The target is a histidine triad (HIT) family protein from Agitococcus.

Target sequence: MPTIFEKIIAGQAPCHKIAETNLALAFLDIRPLSKGHTLVIPKRHSLDLLAIEQHDLFAVMDLAQQVAKRQMTVLAADGITVWQHNRKAGGQDVFHFHTHVIPRWNGKKLNRPAPLATQQELAALAQLLQF

Starting minibinder sequence: MEELRKIVKALKKIERTLAKIEFFLYMKAGDDPTVMKIIKALAKIRAKVFYAKEDVADAIGLDTSLDGIDGIQYGEEDD

Computed backbone of the complex, before any changes:
């Protein structure tokens, strides 16, 4: 069954893209835990870390690294949290492999529970972060 | 203990339902000020449900630290 991520990849749902490579896509989370919270996904569907093929895994993690470096520079983050969840027990709720890249600032807690960001805020932020 | 676990599950379901309604309105109406007011009101309710759930889970030692991080952002879950 297609997840929201398959729809985004197919151009059938809007997203605020940061970067795209042949095998991977990075876009802003619409309920950001912090400003600039980004998701990085393989374009081919894989369920989780246990299922993803090596080429896709490397492409996703390579893009995630570039996103993190961009966040450090453009947003002046103090650090980066990277999360990847596997299966329900591991906290996975969208069943398409994805890596969270979350910029952090000293003394600032994550927005949990996170509200929806406006589309204008996300569009402006994507303009700053895209590469 | 069993009954309190059922309460935590019920509160999680309420959170997910509110998040789904928020997402539906967000995608249908863009940044319409009236619709955004409704979304913000629902988000306030969802936050209160979230904190109530955390309190019950803490009381019974149930780990909910990963709840709602991964999929609730888009209102998606495997049905």
């Amino acid at each position: 069954m297609p997840t929201i991520f398959e729809k985004i990849i197919a151009g059938q749902a809007p997203c605020h893209k940061i970067a795209e490579t042949n095998l991977a896509l990075a876009f802003l989370d619409i309920r950001p835990l912090s400003k600039g919270h980004t998701l990085v996904i393989p374009k081919r569907h894989s369920l989780d870390l246990l299922a993803i093929e090596q080429h896709d895994l490397f492409a996703v993690m390579d893009l995630a690294q570039q996103v993190a470096k961009r966040q450090m520079t453009v947003l002046a983050a103090d650090g980066i949290t990277v999360w990847q969840h596997n299966r329900k027990a591991g906290g996975q709720d969208v069943f398409h492999f994805h890596t969270h890249v979350i910029p952090r600032w000293n003394g600032k807690k994550l927005n949990r529970p996170a509200p929806l960001a406006t589309q204008q805020e996300l569009a402006a932020l994507a303009q700053l972060l895209q590469f | 203990m069993e009954e309190l676990r059922k309460i935590v599950k019920a509160l999680k379901k309420i959170e997910r339902t509110l998040a789904k309604i928020e997402f539906f309105l967000y995608m249908k109406a863009g940044d319409d000020p009236t619709v955004m007011k409704i979304i913000k009101a629902l988000a306030k309710i969802r936050a209160k449900v979230f904190y109530a759930k955390e309190d019950v889970a803490d009381a019974i030692g149930l780990d909910t630290s990963l709840d709602g991080i991964d999929g609730i952002q888009y209102g998606e879950e495997d049905d």

All structures here are computed rather than measured, and every statement about binding rests on a predicted score for the interface.

## Step 1: E22Y

The mutation E22Y scores far below the starting design. In the binder's first helix, E22 forms a salt bridge with target R31, whereas the tyrosine variant cannot be placed on the target with confidence. Losing the negative charge, or adding a bulky ring, probably disturbs the fit around this arginine. The starting sequence remains the working design.

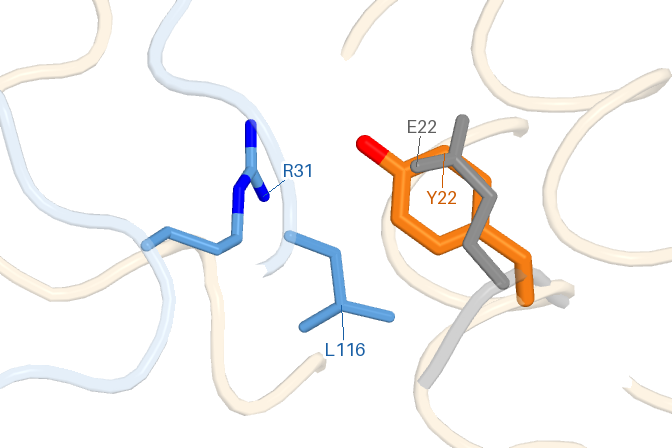
E22Y beside target R31 and L116, with the old side chain gray, the new one orange and target residues blue. Throughout, dashed lines are the polar contacts of just the one model drawn; the text goes by what most predictions agree on, which may be fewer bonds.

## Step 2: A43D

With A43D, predicted binding is improved. The alanine, in the binder's second helix, has no consistent contact with the target. Aspartate forms a salt bridge with target R31, rests against P115 and hydrogen-bonds to the backbone of L116. Elsewhere, binder E54 pairs with target R112 and binder M36 reaches target T118, although binder Y26 loses a hydrogen bond. A short acidic side chain plausibly suits a spot offering both a positive charge and a backbone partner. A43D enters the working design.

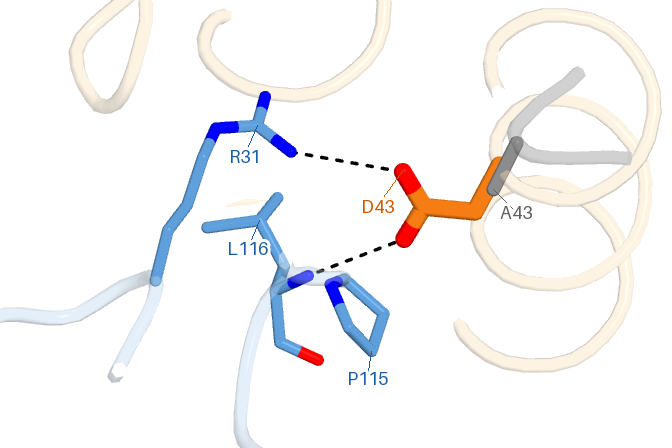
A43D with target R31, P115 and L116.

## Step 3: M36Q

M36Q is computed to be favorable and is kept. Like methionine, glutamine at this second-helix position lies against target T118, but its amide also hydrogen-bonds to target Q120. That polar contact may explain the gain, which comes even as binder D31 loses contact with target Q119.

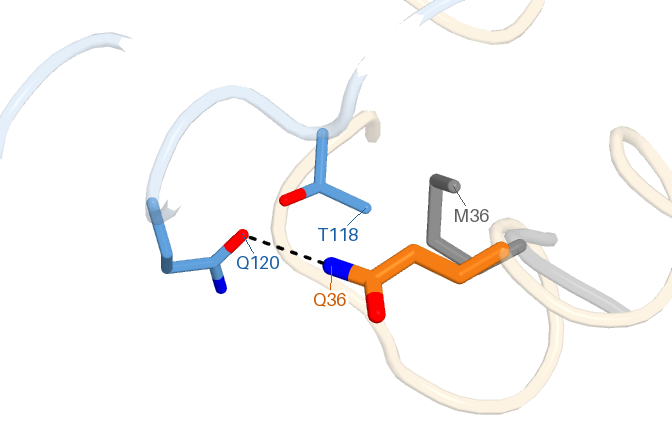
M36Q with target T118 and Q120.

## Step 4: A47W and S65E

Together, A47W and S65E score below the working design and are discarded. In the second helix, tryptophan covers target P113 and P115, where alanine only grazes P113. However, neighboring binder D43 loses its contacts with target P115 and L116, which suggests crowding. In the binder's loop, S65 makes a backbone hydrogen bond to target R112, while glutamate hardly reaches that residue despite its complementary charge. Either mutation could be responsible.

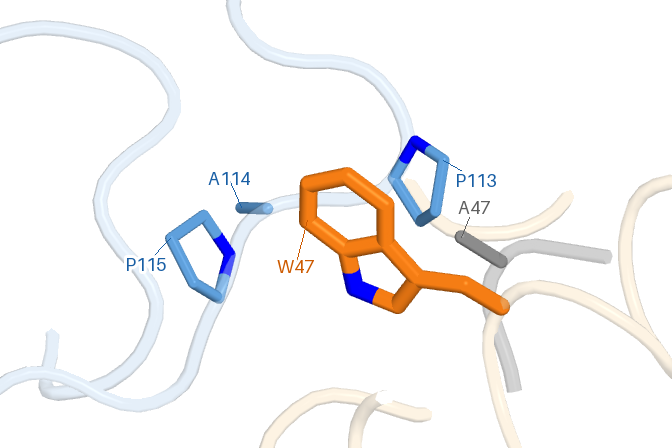
A47W with target P113, A114 and P115.

## Step 5: M27F, G68P and Y74E

The combination of M27F, G68P and Y74E is inferior by the score. Phenylalanine in the first helix keeps methionine's contacts with target A13 and P14 and adds I4 and I30, while the loop proline meets target G91. Glutamate at 74 gives up the tyrosine's contacts with target I4 and I30 and lies against V94. Binder D70 also ends up near the like-charged target D93. Taking an aromatic ring off two isoleucines is a plausible cost, but the three effects cannot be separated. None is retained.

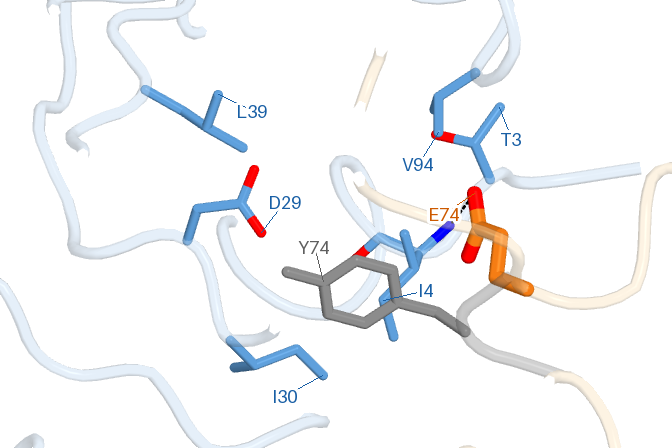
Y74E with target T3, I4, D29, I30, L39 and V94.

## Step 6: Q73H

Q73H leaves predicted binding essentially unchanged. In the working design, this loop glutamine has no persistent target contact. Histidine rests against target D29, hydrogen-bonds to it and makes a backbone hydrogen bond to target R31. The added contacts do not explain the flat result, and glutamine stays.

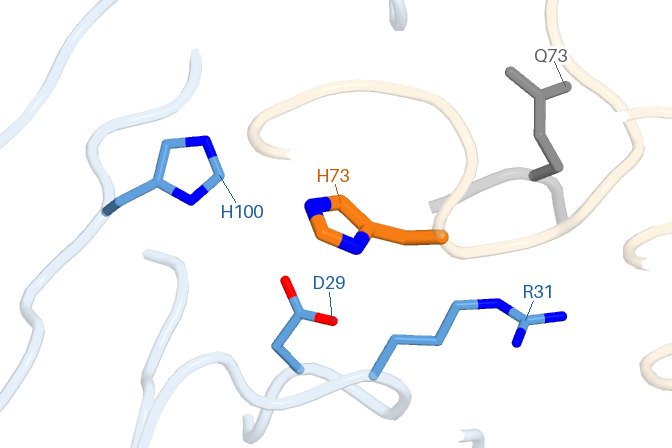
Q73H near target D29, R31 and H100, with the old binder overlaid on the new pose.

## Step 7: I72V

I72V scores about level with the working design and is not adopted. The loop isoleucine lies along target R31, whereas the smaller valine contacts target D93. Nearby, binder I69 gains target L33 and binder Q73 bonds to target D29, but binder S65 loses its bond to target R112 and binder D70 approaches target D93. The gains and losses may roughly cancel.

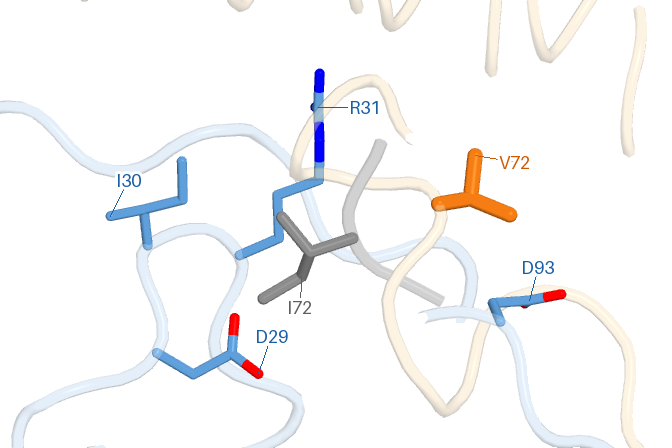
I72V with target D29, I30, R31 and D93.

## Step 8: Q36L

Predicted binding is about the same with Q36L. Leucine keeps the contact with target T118 but cannot make glutamine's hydrogen bond to Q120. Binder D31 now bonds to the backbone of target Q119 and Q120, perhaps compensating. The glutamine's bond thus appears replaceable, although Q36 remains in the working design.

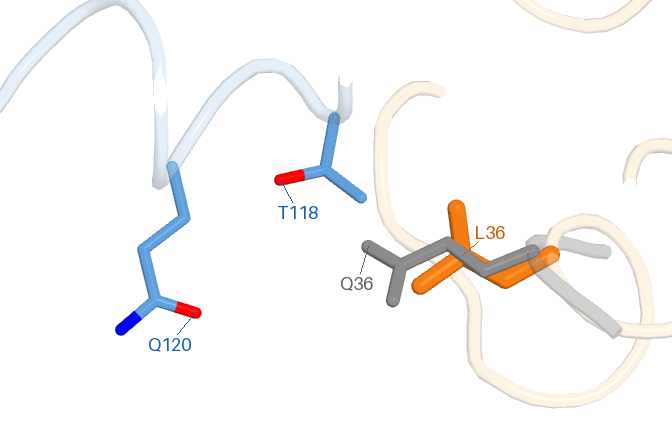
Q36L with target T118 and Q120.

## Step 9: D43G and Y51F

Pairing D43G with Y51F is computed to be roughly neutral. Glycine loses the aspartate's contacts with target R31, P115 and L116. Phenylalanine, also in the second helix, still sits on target P113 but lacks the tyrosine's hydrogen bond to the R112 backbone. The contacts do not explain why these losses are tolerated, and the result cautions against treating D43 as essential. The working design keeps D43 and Y51.

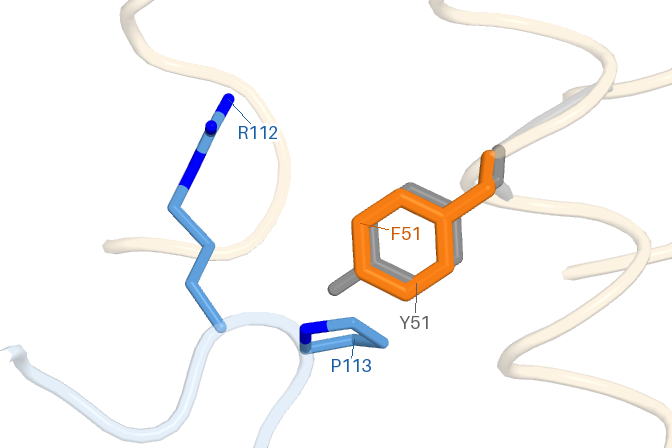
Y51F with target R112 and P113.

## Step 10: I69L and Q73S

I69L with Q73S is superior by the score, and both loop mutations are carried forward. Isoleucine contacts target W83 and H85. Leucine contacts W83 and R112 and adds a backbone hydrogen bond to W83, while serine supplies a hydrogen bond to target D29. Binder S65 loses its bond to target R112. Leucine's different branching may fit better beside the tryptophan, especially as a bond to D29 brings no gain in step 6, but neither mutation is tested alone.

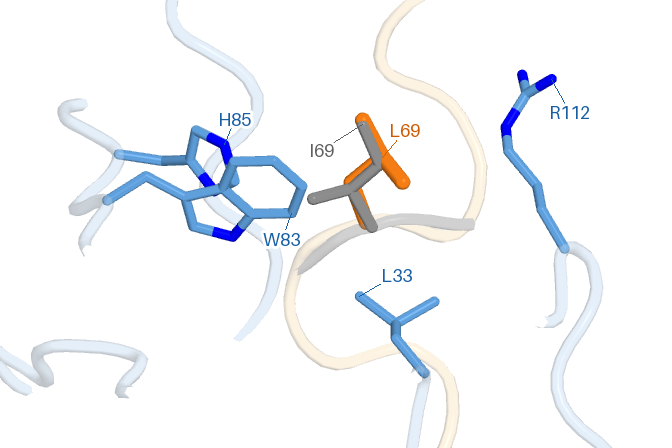
I69L with target L33, W83, H85 and R112.

## Step 11: F50K

Under F50K, predicted binding is sharply reduced. The phenylalanine, in the second helix, rests on target R112 and P113. Lysine still reaches the proline but puts a positive charge beside the arginine, and binder Y51 and E54 both lose their bonds to that arginine. Aromatic rings sit well against arginine and proline, so the loss probably combines charge repulsion with poorer packing. F50 is retained.

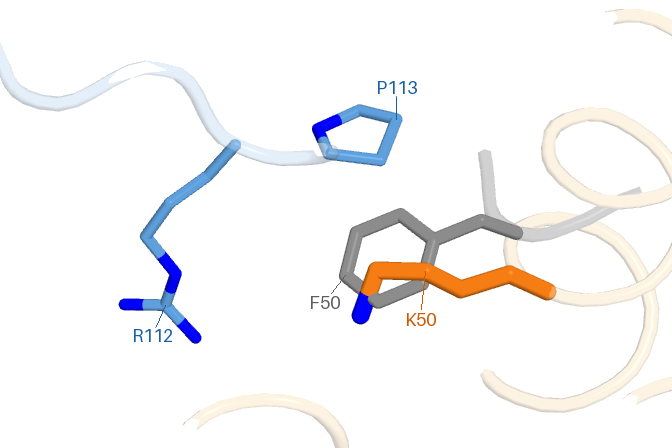
F50K with target R112 and P113.

## Step 12: F23Y, F50Y and S73D

The variant carrying F23Y, F50Y and S73D scores above the working design and replaces it. Both new tyrosines keep part of the old packing: Y23 holds target I30 but not I4, and Y50 holds target P113 but not R112. Aspartate at 73 leaves target D29, as like charges might, to lie against target T3 and V94 and hydrogen-bond to the I4 backbone. Binder Y26 gains a bond to target Q119, and binder D70 one to target H98. A newly anchored loop could explain the gain, but the credit belongs to the three mutations jointly.

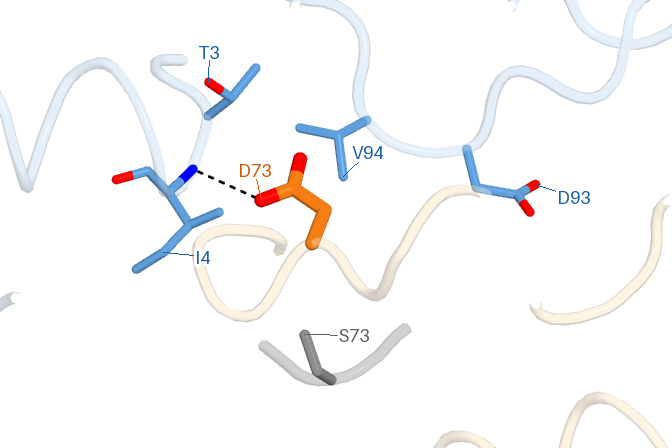
S73D near target T3, I4, D93 and V94, with the old binder overlaid on the new pose.

## Step 13: L69A

L69A is computed to be strongly unfavorable and is dropped. Leucine packs among target L33, W83 and R112, which alanine can only brush. Binder S65, D70 and I72 each lose a contact too. This single mutation suggests that a large nonpolar side chain at 69 both fills a hollow and steadies the surrounding loop.

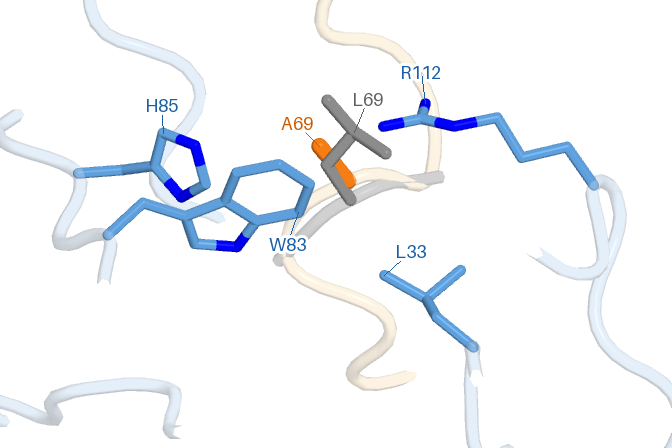
L69A with target L33, W83, H85 and R112.

## Step 14: D31Y, I39L and R46E

Combined, D31Y, I39L and R46E score far below the working design. Tyrosine, in the loop between the binder's helices, gains packing against target Q119 and Q120, and leucine keeps isoleucine's contact with target L116. In the second helix, R46E turns a like-charge approach to target R31 into a salt bridge but forfeits a hydrogen bond to the target A114 backbone. Binder A19 and I72 also lose hold of target R31. The new charge pair may draw that arginine away from its other partners, though no mutation is isolated. All three are rejected.

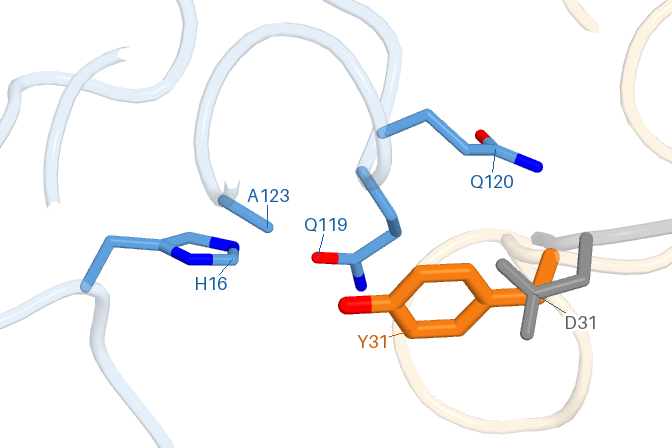
D31Y with target H16, Q119, Q120 and A123.

## Step 15: D43S, Y50F and I72E

Predicted binding is reduced by the set D43S, Y50F and I72E, so the working design stands. Serine loses the aspartate's bonds to target R31 and L116, and glutamate at 72 leaves R31 with little in return. Phenylalanine at 50 regains contact with target R112. Removing two partners of R31 at once may be the cost, but since glycine at 43 is tolerated in step 9, D43S cannot be singled out.

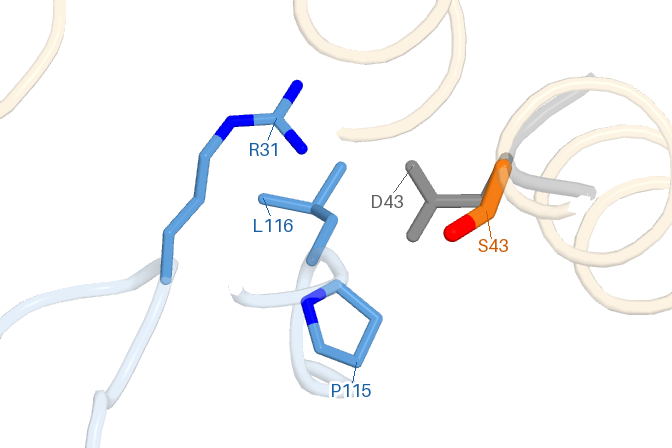
D43S with target R31, P115 and L116.

## Step 16: A19T and R46A

The double mutation A19T and R46A is inferior by the score and is not kept. Threonine in the first helix presses against target R31 in place of alanine's backbone hydrogen bond. Alanine at 46 removes the like charge near R31 but also the bond to target A114, and binder I72 again loses R31. As in step 14, the bonds from positions 19 and 46 disappear together, so either or both may matter.

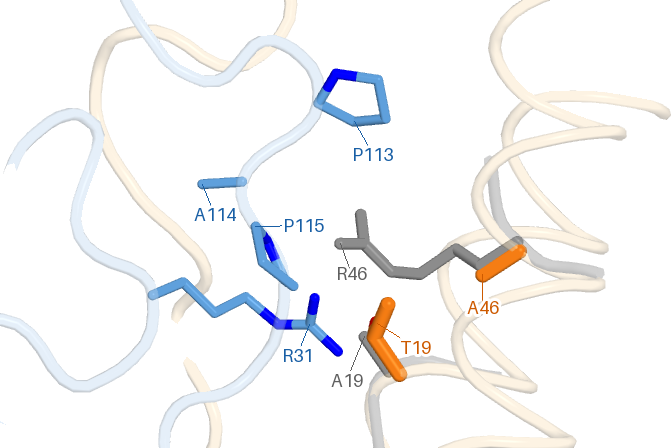
R46A and A19T with target R31, P113, A114 and P115.

## The final design

The best design is that of step 12, which carries F23Y, M36Q, A43D, F50Y, I69L and Q73D relative to the start. It scores far above the starting design, and its interface is predicted with confidence.

Final sequence: MEELRKIVKALKKIERTLAKIEYFLYMKAGDDPTVQKIIKALDKIRAKVYYAKEDVADAIGLDTSLDGLDGIDYGEEDD

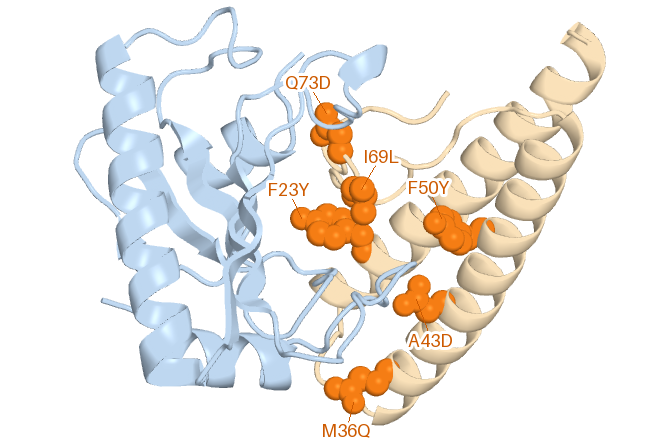
The final complex, with the target pale blue, the binder pale orange and side chains that differ from the start as orange spheres.

## What the target wants from a binder

The clearest evidence comes from three single mutations. The predictions favor glutamate at binder position 22, paired with target R31, an aromatic ring at 50, against target P113, and a large aliphatic side chain at 69, beside target W83. Tyrosine, lysine and alanine, respectively, are each computed to be very costly there.

Around target R31, the predictions also favor aspartate over alanine at binder position 43, although it is not indispensable. Keeping binder A19, R46 and I72 looks prudent, but that advice rests on combined mutations, and valine is tolerated at 72. At 36, glutamine outscores methionine, and leucine does about as well as glutamine.

In the final model, binder Y23, Y26 and Y74 cover target I30, and binder D73 bonds to the target I4 backbone. Binder D70 hydrogen-bonds to target H85, H98 and H100, though its importance is never tested by mutation.

Overall, the predictions favor acidic partners for the target's R31 and ample packing on its nonpolar patches. They disfavor a positive charge at 50 beside target R112, and they give little reason to add bulk or a salt bridge when existing contacts are lost in exchange.